# Nanobody mutations at the surface of a DUF1902 protein

The starting design is a 117-residue nanobody that sets its three binding loops, CDR1, CDR2 and CDR3, against a DUF1902 domain-containing protein from an Anaerolineae bacterium.

Target sequence: MQSTDNGDRQQASSFPITITWETAAPVKLDYGQFHAAGNAMPQVRSFRRLSEVGELDDQLAHVRAAITAALEQILTGMQPTRAQLDEFPDEIASATLVAANARLSVTGVVLLDLTIETLSARA

Starting design: EVQLVESGGGLVQTGGSLRLSCTASGSISSFFMIGWYRQVPGTQYELVAGIFLGVIIRYEDSVKGRFTISRDNAKNTLYLQMNSLKPEDTGMYYCAGTAKGRDRLSWGQGTQVTVSS

A model of the two together, with the target as the first chain:
């Protein structure tokens, strides 16, 4: 119930070191649907640019959306087989990190790390 | 089927350089993975360098810092620049990859690299 903040500086300084993310809707591939979830380590590079996104909840939603959109783009674009999903999880996570950072390039946040904890088929 | 054709192998002295090329009959930007494999005498094939998902590059530990994989999407050509070559780099080098949605590797015919003392 308390808000004592006087400006963007206070809000930006409370940005989390680690966040969780997950797909809101199944990622649709030709042979099935997938749910994905994991972690990331954001770092603020410009508090002014980040404040232009909105309040903290808007900022976190924006970062999470960049991650899930990047993963969806990779999976739908490359259509990895089930064997490739199982064999190359680190490469998929690394590609997602690169693509998410491209989406975040003007927002004042960069991801230092990204992990995929869950990548599972759903009926 | 996508065809892969290698060139650029040869005989070179220790410390020398070679550049391998691999031209594909189709777009290499659509490959889930494309890279260079080698067969060291008496061993299995090993991935020397690969490009995954169009952006993620992996190298075998023994070639890091000496070999560089790159590509030219407009020419459908994959390259391997091999510098500071050592006799243990001697082997048959293959261009290989998997198109998106397929598990089976497509293999080139191979090009011989021989590094003399």

Numbering runs sequentially along each chain, without an antibody numbering scheme. Nothing here was measured: all structures and effects on binding are computed predictions.

In CDR1, F32 rests on target P80, Q84 and F88. CDR2 spreads F52, L53, V55 and I56 over a largely helical patch that includes target M78, F88, E91, I92, S94 and A95, while R58 forms a salt bridge with target E91. In CDR3, T98 and the backbone of R102 hydrogen-bond to target Q84, K100 to the backbone of target G77, and D103 to target T81.

All mutations are in the nanobody. Each design is built on the running best and compared with it, beginning with the starting design.

## CDR2 along the target helix

Q: What does I56L do?

A: It is predicted to weaken binding greatly. I56 lies against target E91, S94 and A95, whereas the leucine design has no reliable placement on the target. Leucine is the same size but branches one carbon farther from the backbone, so this spot seems to depend on shape as well as hydrophobicity.

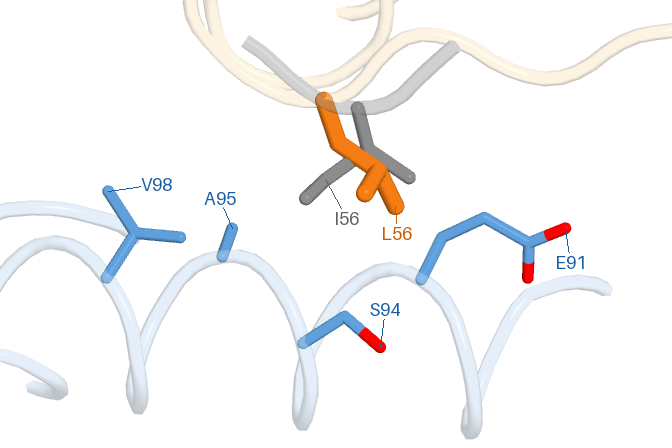
I56L beside target E91, S94, A95 and V98, with the old side chain in gray, the new one in orange and target residues in blue. Dashes in these pictures mark polar contacts in a single prediction; the discussion ignores those that don't recur across predictions.

Q: How does R58D affect the complex?

A: It is predicted to destabilize the complex severely. R58 leans on target E91 and pairs with its charge; with aspartate, the binding arrangement becomes uncertain. A short acidic side chain cannot make that salt bridge and probably repels the glutamate.

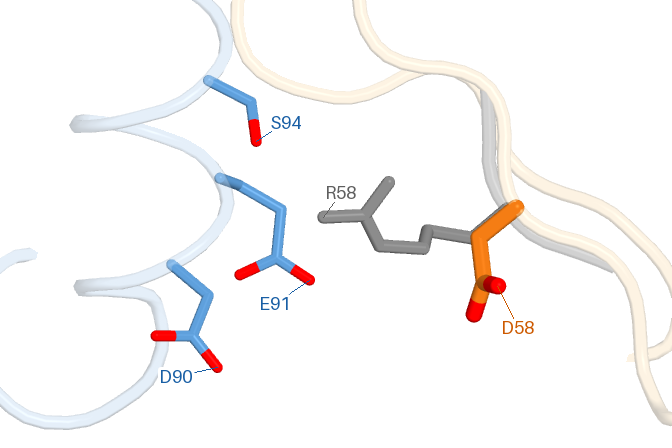
R58D, laid onto the earlier design's pose, near target D90, E91 and S94.

## CDR1 and CDR3 around the target loop

Q: What follows from F31I?

A: Predicted affinity decreases. F31 only grazes target M78, and isoleucine keeps no consistent contact with the target. So small a change in contact explains little, though the ring may help shape CDR1.

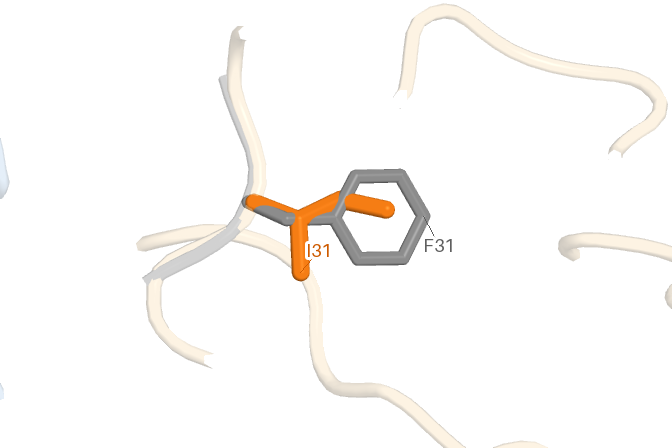
F31I, with no target residue close enough to be drawn.

Q: How does G101A+D103P fare?

A: This design is predicted to bind far more weakly. G101 brushes target M78, Q79 and T81, and D103 hydrogen-bonds to T81, but the double mutant finds no dependable position. Both mutations restrict the backbone, and proline also removes the hydrogen-bonding side chain. Either or both could be responsible.

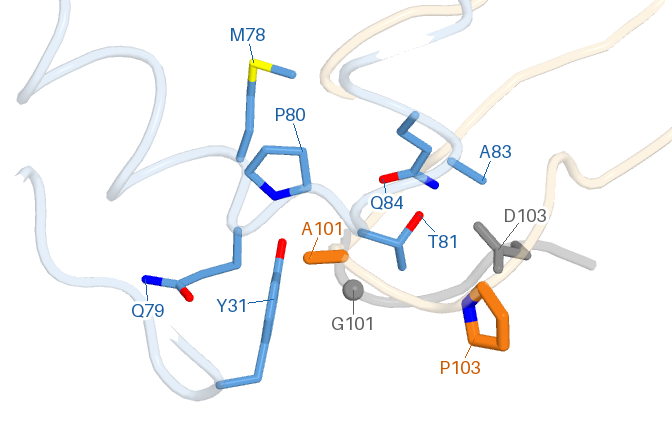
G101A+D103P with target Y31, M78, Q79, P80, T81, A83 and Q84.

Q: What is the effect of F32N?

A: Predicted affinity falls sharply. The F32 ring covers target P80, Q84 and F88, and with asparagine the model cannot settle on a complex. Proline and phenylalanine are good partners for an aromatic ring, and a small polar amide probably leaves them poorly covered.

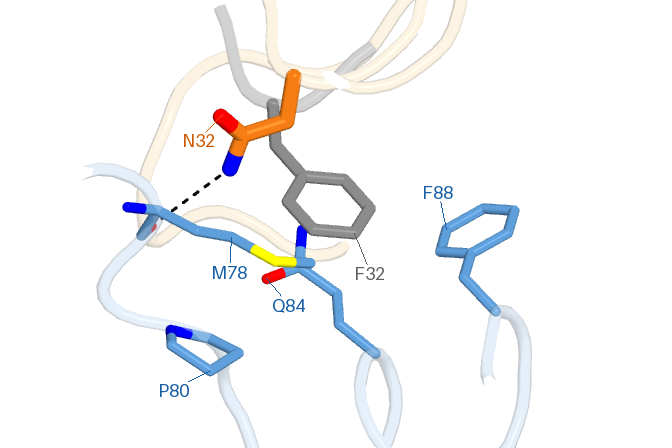
F32N among target M78, P80, Q84 and F88.

## Side chains facing target E91 and T81

Q: What happens with F52Y?

A: The mutation is predicted to weaken binding greatly. F52 sits against target F88 and E91, while the tyrosine design yields no trustworthy pose. The added hydroxyl may be hard to accommodate in this particular design, but the contacts do not show why.

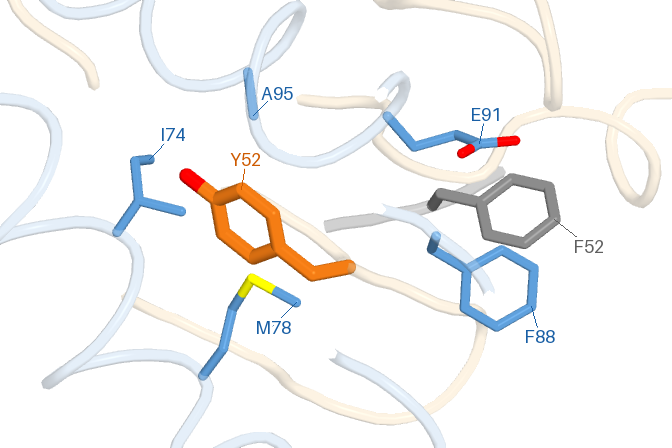
F52Y with target I74, M78, F88, E91 and A95.

Q: What does D103N do to binding?

A: The design is predicted to bind much more weakly. D103 touches and hydrogen-bonds to target T81; with asparagine, the nanobody's position is unresolved. The two side chains have nearly the same shape, which suggests that the charge or the stronger hydrogen-bond acceptance of the carboxylate matters.

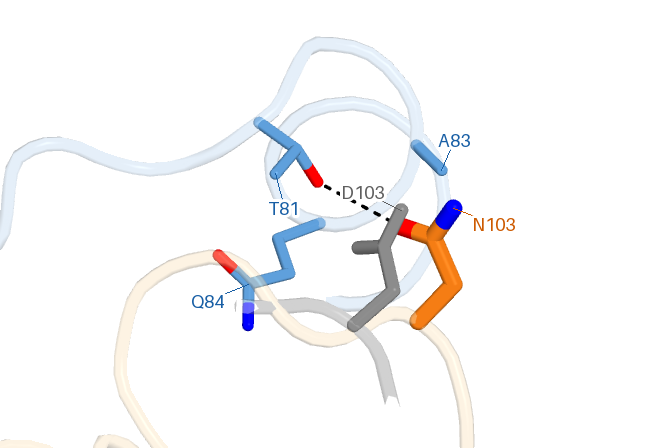
D103N near target T81, A83 and Q84.

Q: What comes of F31R+R58H?

A: The pair is predicted to destabilize the complex greatly. No clear arrangement replaces the one in which F31 skims target M78 and R58 pairs with target E91. Histidine is shorter than arginine and mostly neutral, so a lost salt bridge is plausible, although F31R may contribute too.

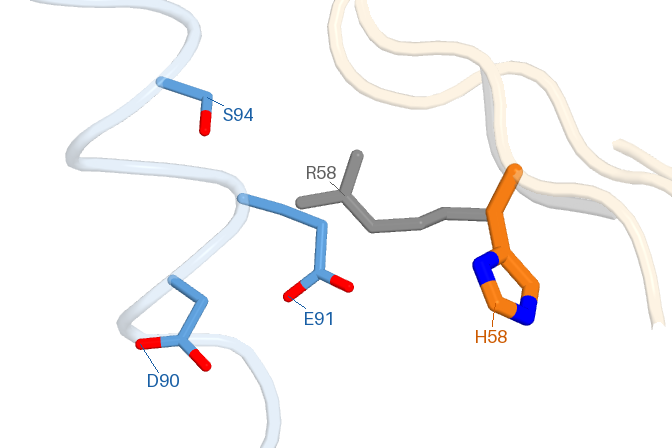
R58H, laid onto the earlier design's pose, beside target D90, E91 and S94.

## Aliphatic residues in CDR1 and CDR2

Q: How does M33L compare with the running best?

A: It is predicted to bind more tightly and becomes the running best. Neither methionine nor leucine makes lasting contact with the target, so contacts do not account for the gain. The less flexible leucine might steady the nanobody next to F32.

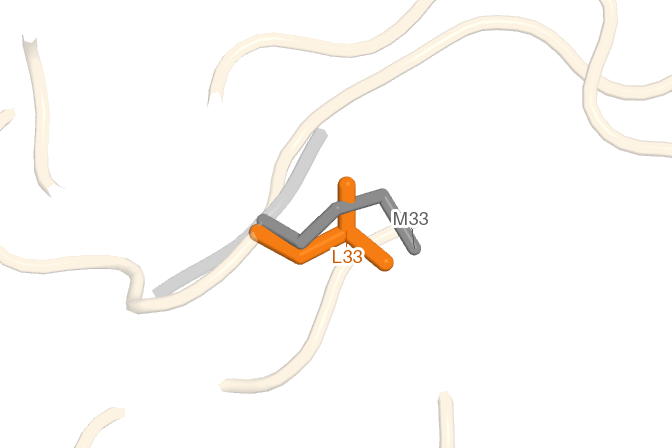
M33L, with no target residue near enough to be shown.

Q: What does I56V do on top of M33L?

A: Predicted affinity increases, and the running best now carries M33L+I56V. Valine meets the same target residues as isoleucine: E91, S94 and A95. It is one carbon smaller but keeps the branch next to the backbone that leucine lacks. A compact, beta-branched side chain therefore seems to suit this stretch of helix.

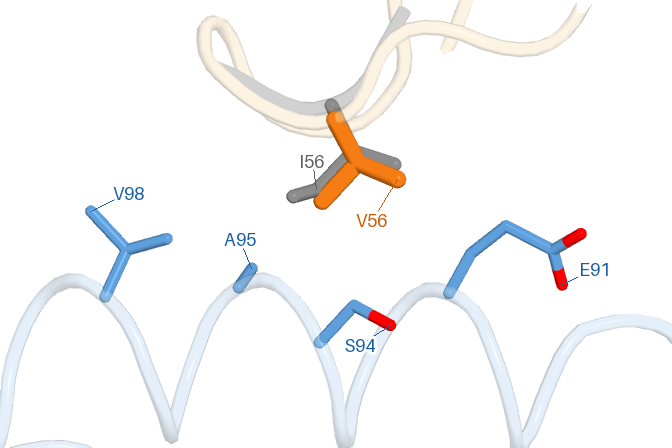
I56V against target E91, S94, A95 and V98.

Q: What is the result of L53F+R102N?

A: The pair is predicted to weaken binding substantially. L53 contacts target M78, I92 and A95, and phenylalanine adds target I74 and E91. N102 keeps the backbone hydrogen bond to target Q84, but T98 loses its own bond to that residue. The larger ring may shift the nanobody, though the two mutations are not separated here. Touching more of the target need not improve predicted affinity.

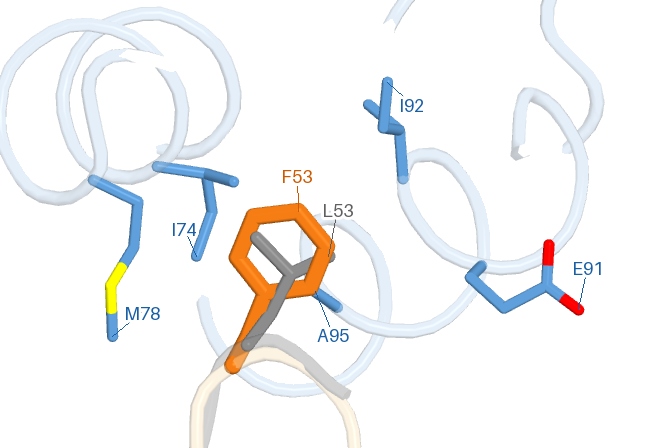
L53F among target I74, M78, E91, I92 and A95.

## Contacts from target M78 to E91

Q: How does the complex respond to D103L?

A: Predicted affinity drops steeply. Leucine cannot reproduce the hydrogen bond from D103 to target T81, and no convincing pose emerges. Together with the asparagine and proline designs, this suggests that the position needs a carboxylate rather than simply a side chain of similar bulk.

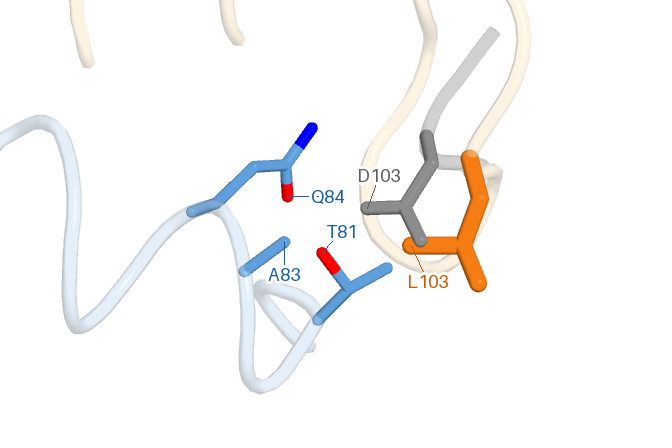
D103L, laid onto the earlier design's pose, near target T81, A83 and Q84.

Q: What does F52V change?

A: The design is predicted to bind far more weakly. Valine still touches target E91 but no longer reaches target F88. Elsewhere, R58 loses a hydrogen bond to target S94 and K100 loses contact with target Q79, while L53 reaches target I74 and G101 gains a backbone hydrogen bond with Q79. These gains apparently cannot make up for the losses, of which the aromatic contact with F88 is the most direct.

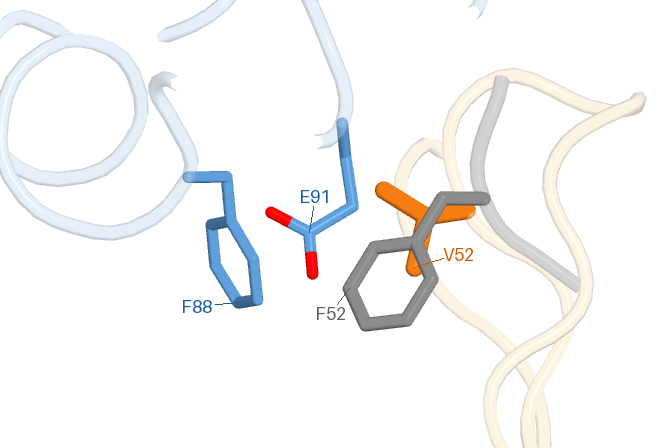
F52V next to target F88 and E91.

Q: What is the effect of S29D+R102N?

A: The pair is predicted to strengthen binding and joins M33L+I56V in the running best. D29 barely reaches target M78, like the serine before it, and N102 preserves the backbone hydrogen bond to target Q84. The contact changes lie elsewhere: G101 forms backbone-to-backbone hydrogen bonds with target M78 and Q79, L53 gains target I74, and K100 leaves Q79.

CDR3 may sit better against the target backbone, but neither mutation can be credited alone. Since R102N is acceptable here, L53F becomes the likelier cause of the loss with L53F+R102N.

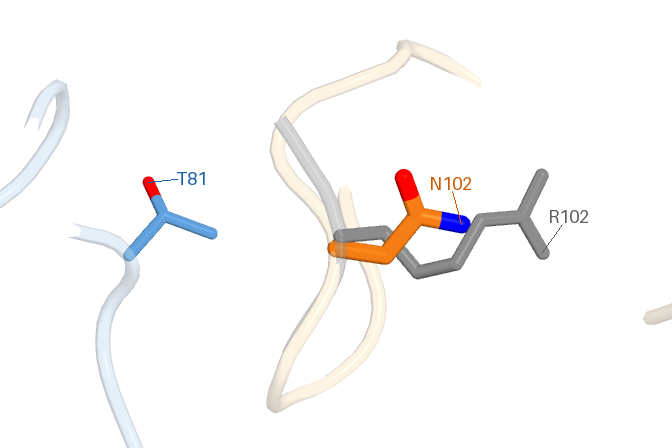
R102N near target T81.

## CDR2 beside target F88 and E91

Q: How does F52R fare?

A: It is predicted to destabilize the complex greatly. F52 rests on target F88 and E91, and the arginine design cannot be placed with confidence. Although arginine could in principle pair with E91, a flexible, charged side chain is probably a poor substitute for a ring against F88.

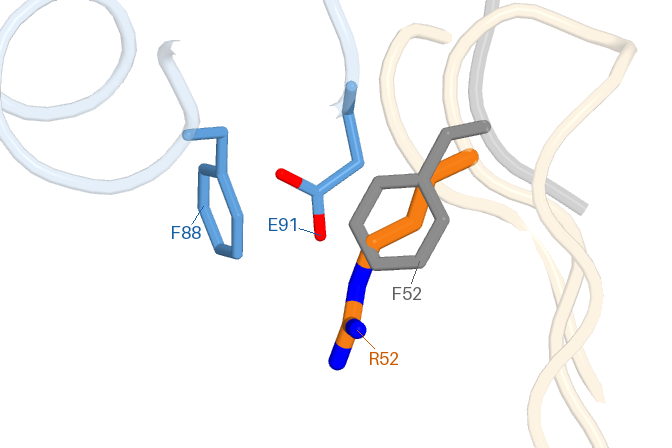
F52R beside target F88 and E91.

Q: What does F52Y do in the present running best?

A: Predicted affinity is essentially unchanged, and the running best keeps F52. Tyrosine contacts target F88 and E91 just as phenylalanine does. The same mutation caused a large predicted loss in the starting design, so tolerance of the hydroxyl appears to depend on the rest of the nanobody.

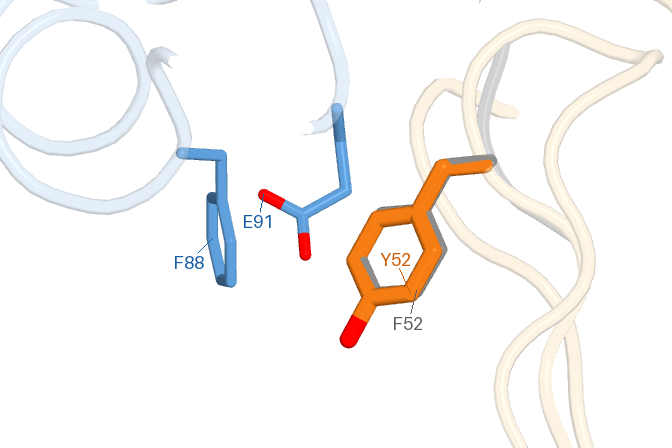
F52Y against target F88 and E91.

Q: What happens with F52V+R58S?

A: This design is predicted to bind much more weakly. V52 keeps target E91 but gives up target F88, and S58 has neither the salt bridge to E91 nor any stable target contact. F52V alone was already very unfavorable in an earlier background, so the share due to R58S is unknown.

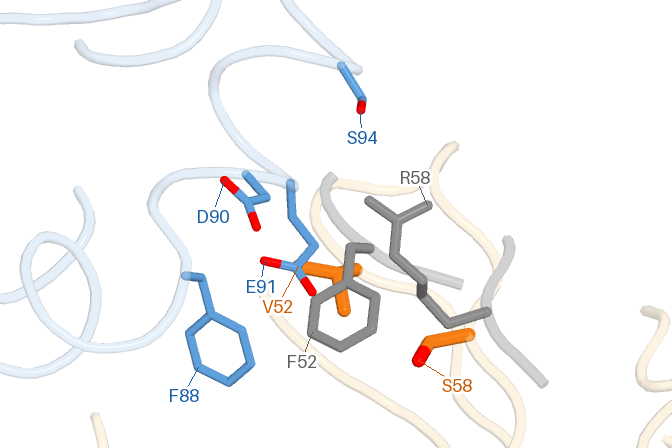
F52V+R58S with target F88, D90, E91 and S94.

Q: How does F31Y+R58S affect binding?

A: Predicted affinity decreases markedly. Y31 grazes target M78 much as F31 does, whereas S58 only brushes target E91 and forms no salt bridge. That lost charge pair is the likelier cause, consistent with the other designs that replace R58, but an effect of F31Y cannot be excluded.

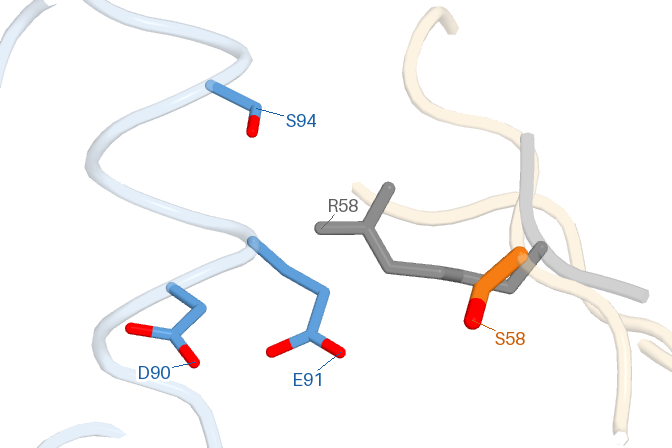
R58S near target D90, E91 and S94.

## The whole interface

The best design overall is S29D+M33L+I56V+R102N. It is predicted to bind far more tightly than the starting design, and its interface is modelled with confidence.

Final design: EVQLVESGGGLVQTGGSLRLSCTASGSIDSFFLIGWYRQVPGTQYELVAGIFLGVVIRYEDSVKGRFTISRDNAKNTLYLQMNSLKPEDTGMYYCAGTAKGNDRLSWGQGTQVTVSS

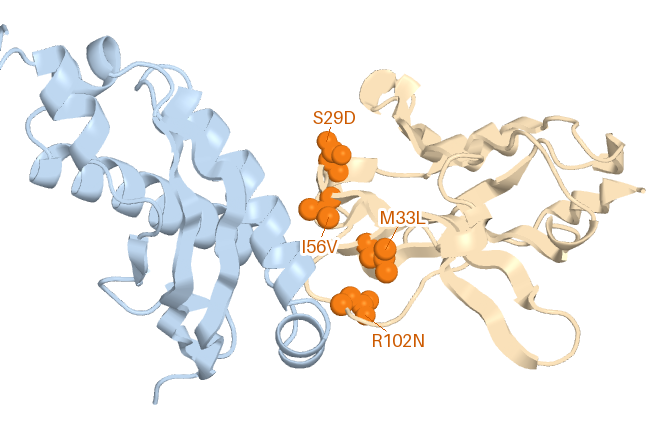
The final complex, with the target in pale blue, the nanobody in pale orange and the side chains that differ from the start as orange spheres.

The predictions favor aromatic rings against target F88: phenylalanine at nanobody position 32, which also covers target P80 and Q84, and phenylalanine at 52, where tyrosine is tolerated only in the improved background. Along the target helix they favor a small beta-branched valine at 56 and a long, positive arginine at 58 to pair with target E91. L53 and V55 complete this hydrophobic surface, with L53 reaching target I74, M78, I92 and A95.

In CDR3, the favored arrangement is polar. D103 hydrogen-bonds to target T81, T98 and the N102 backbone to target Q84, and G101 to the backbone of target M78 and Q79. The predictions also favor L33, which makes no steady target contact, D29 and N102 as a pair, and retaining the F31 ring.

The changes to avoid, on these predictions, are replacing the rings at 32 or 52 with nonaromatic side chains, putting leucine at 56, and removing the charge at 58 or 103. Extra bulk at 53 and a stiffer backbone at 101 are also suspect, though each was tried only alongside another mutation.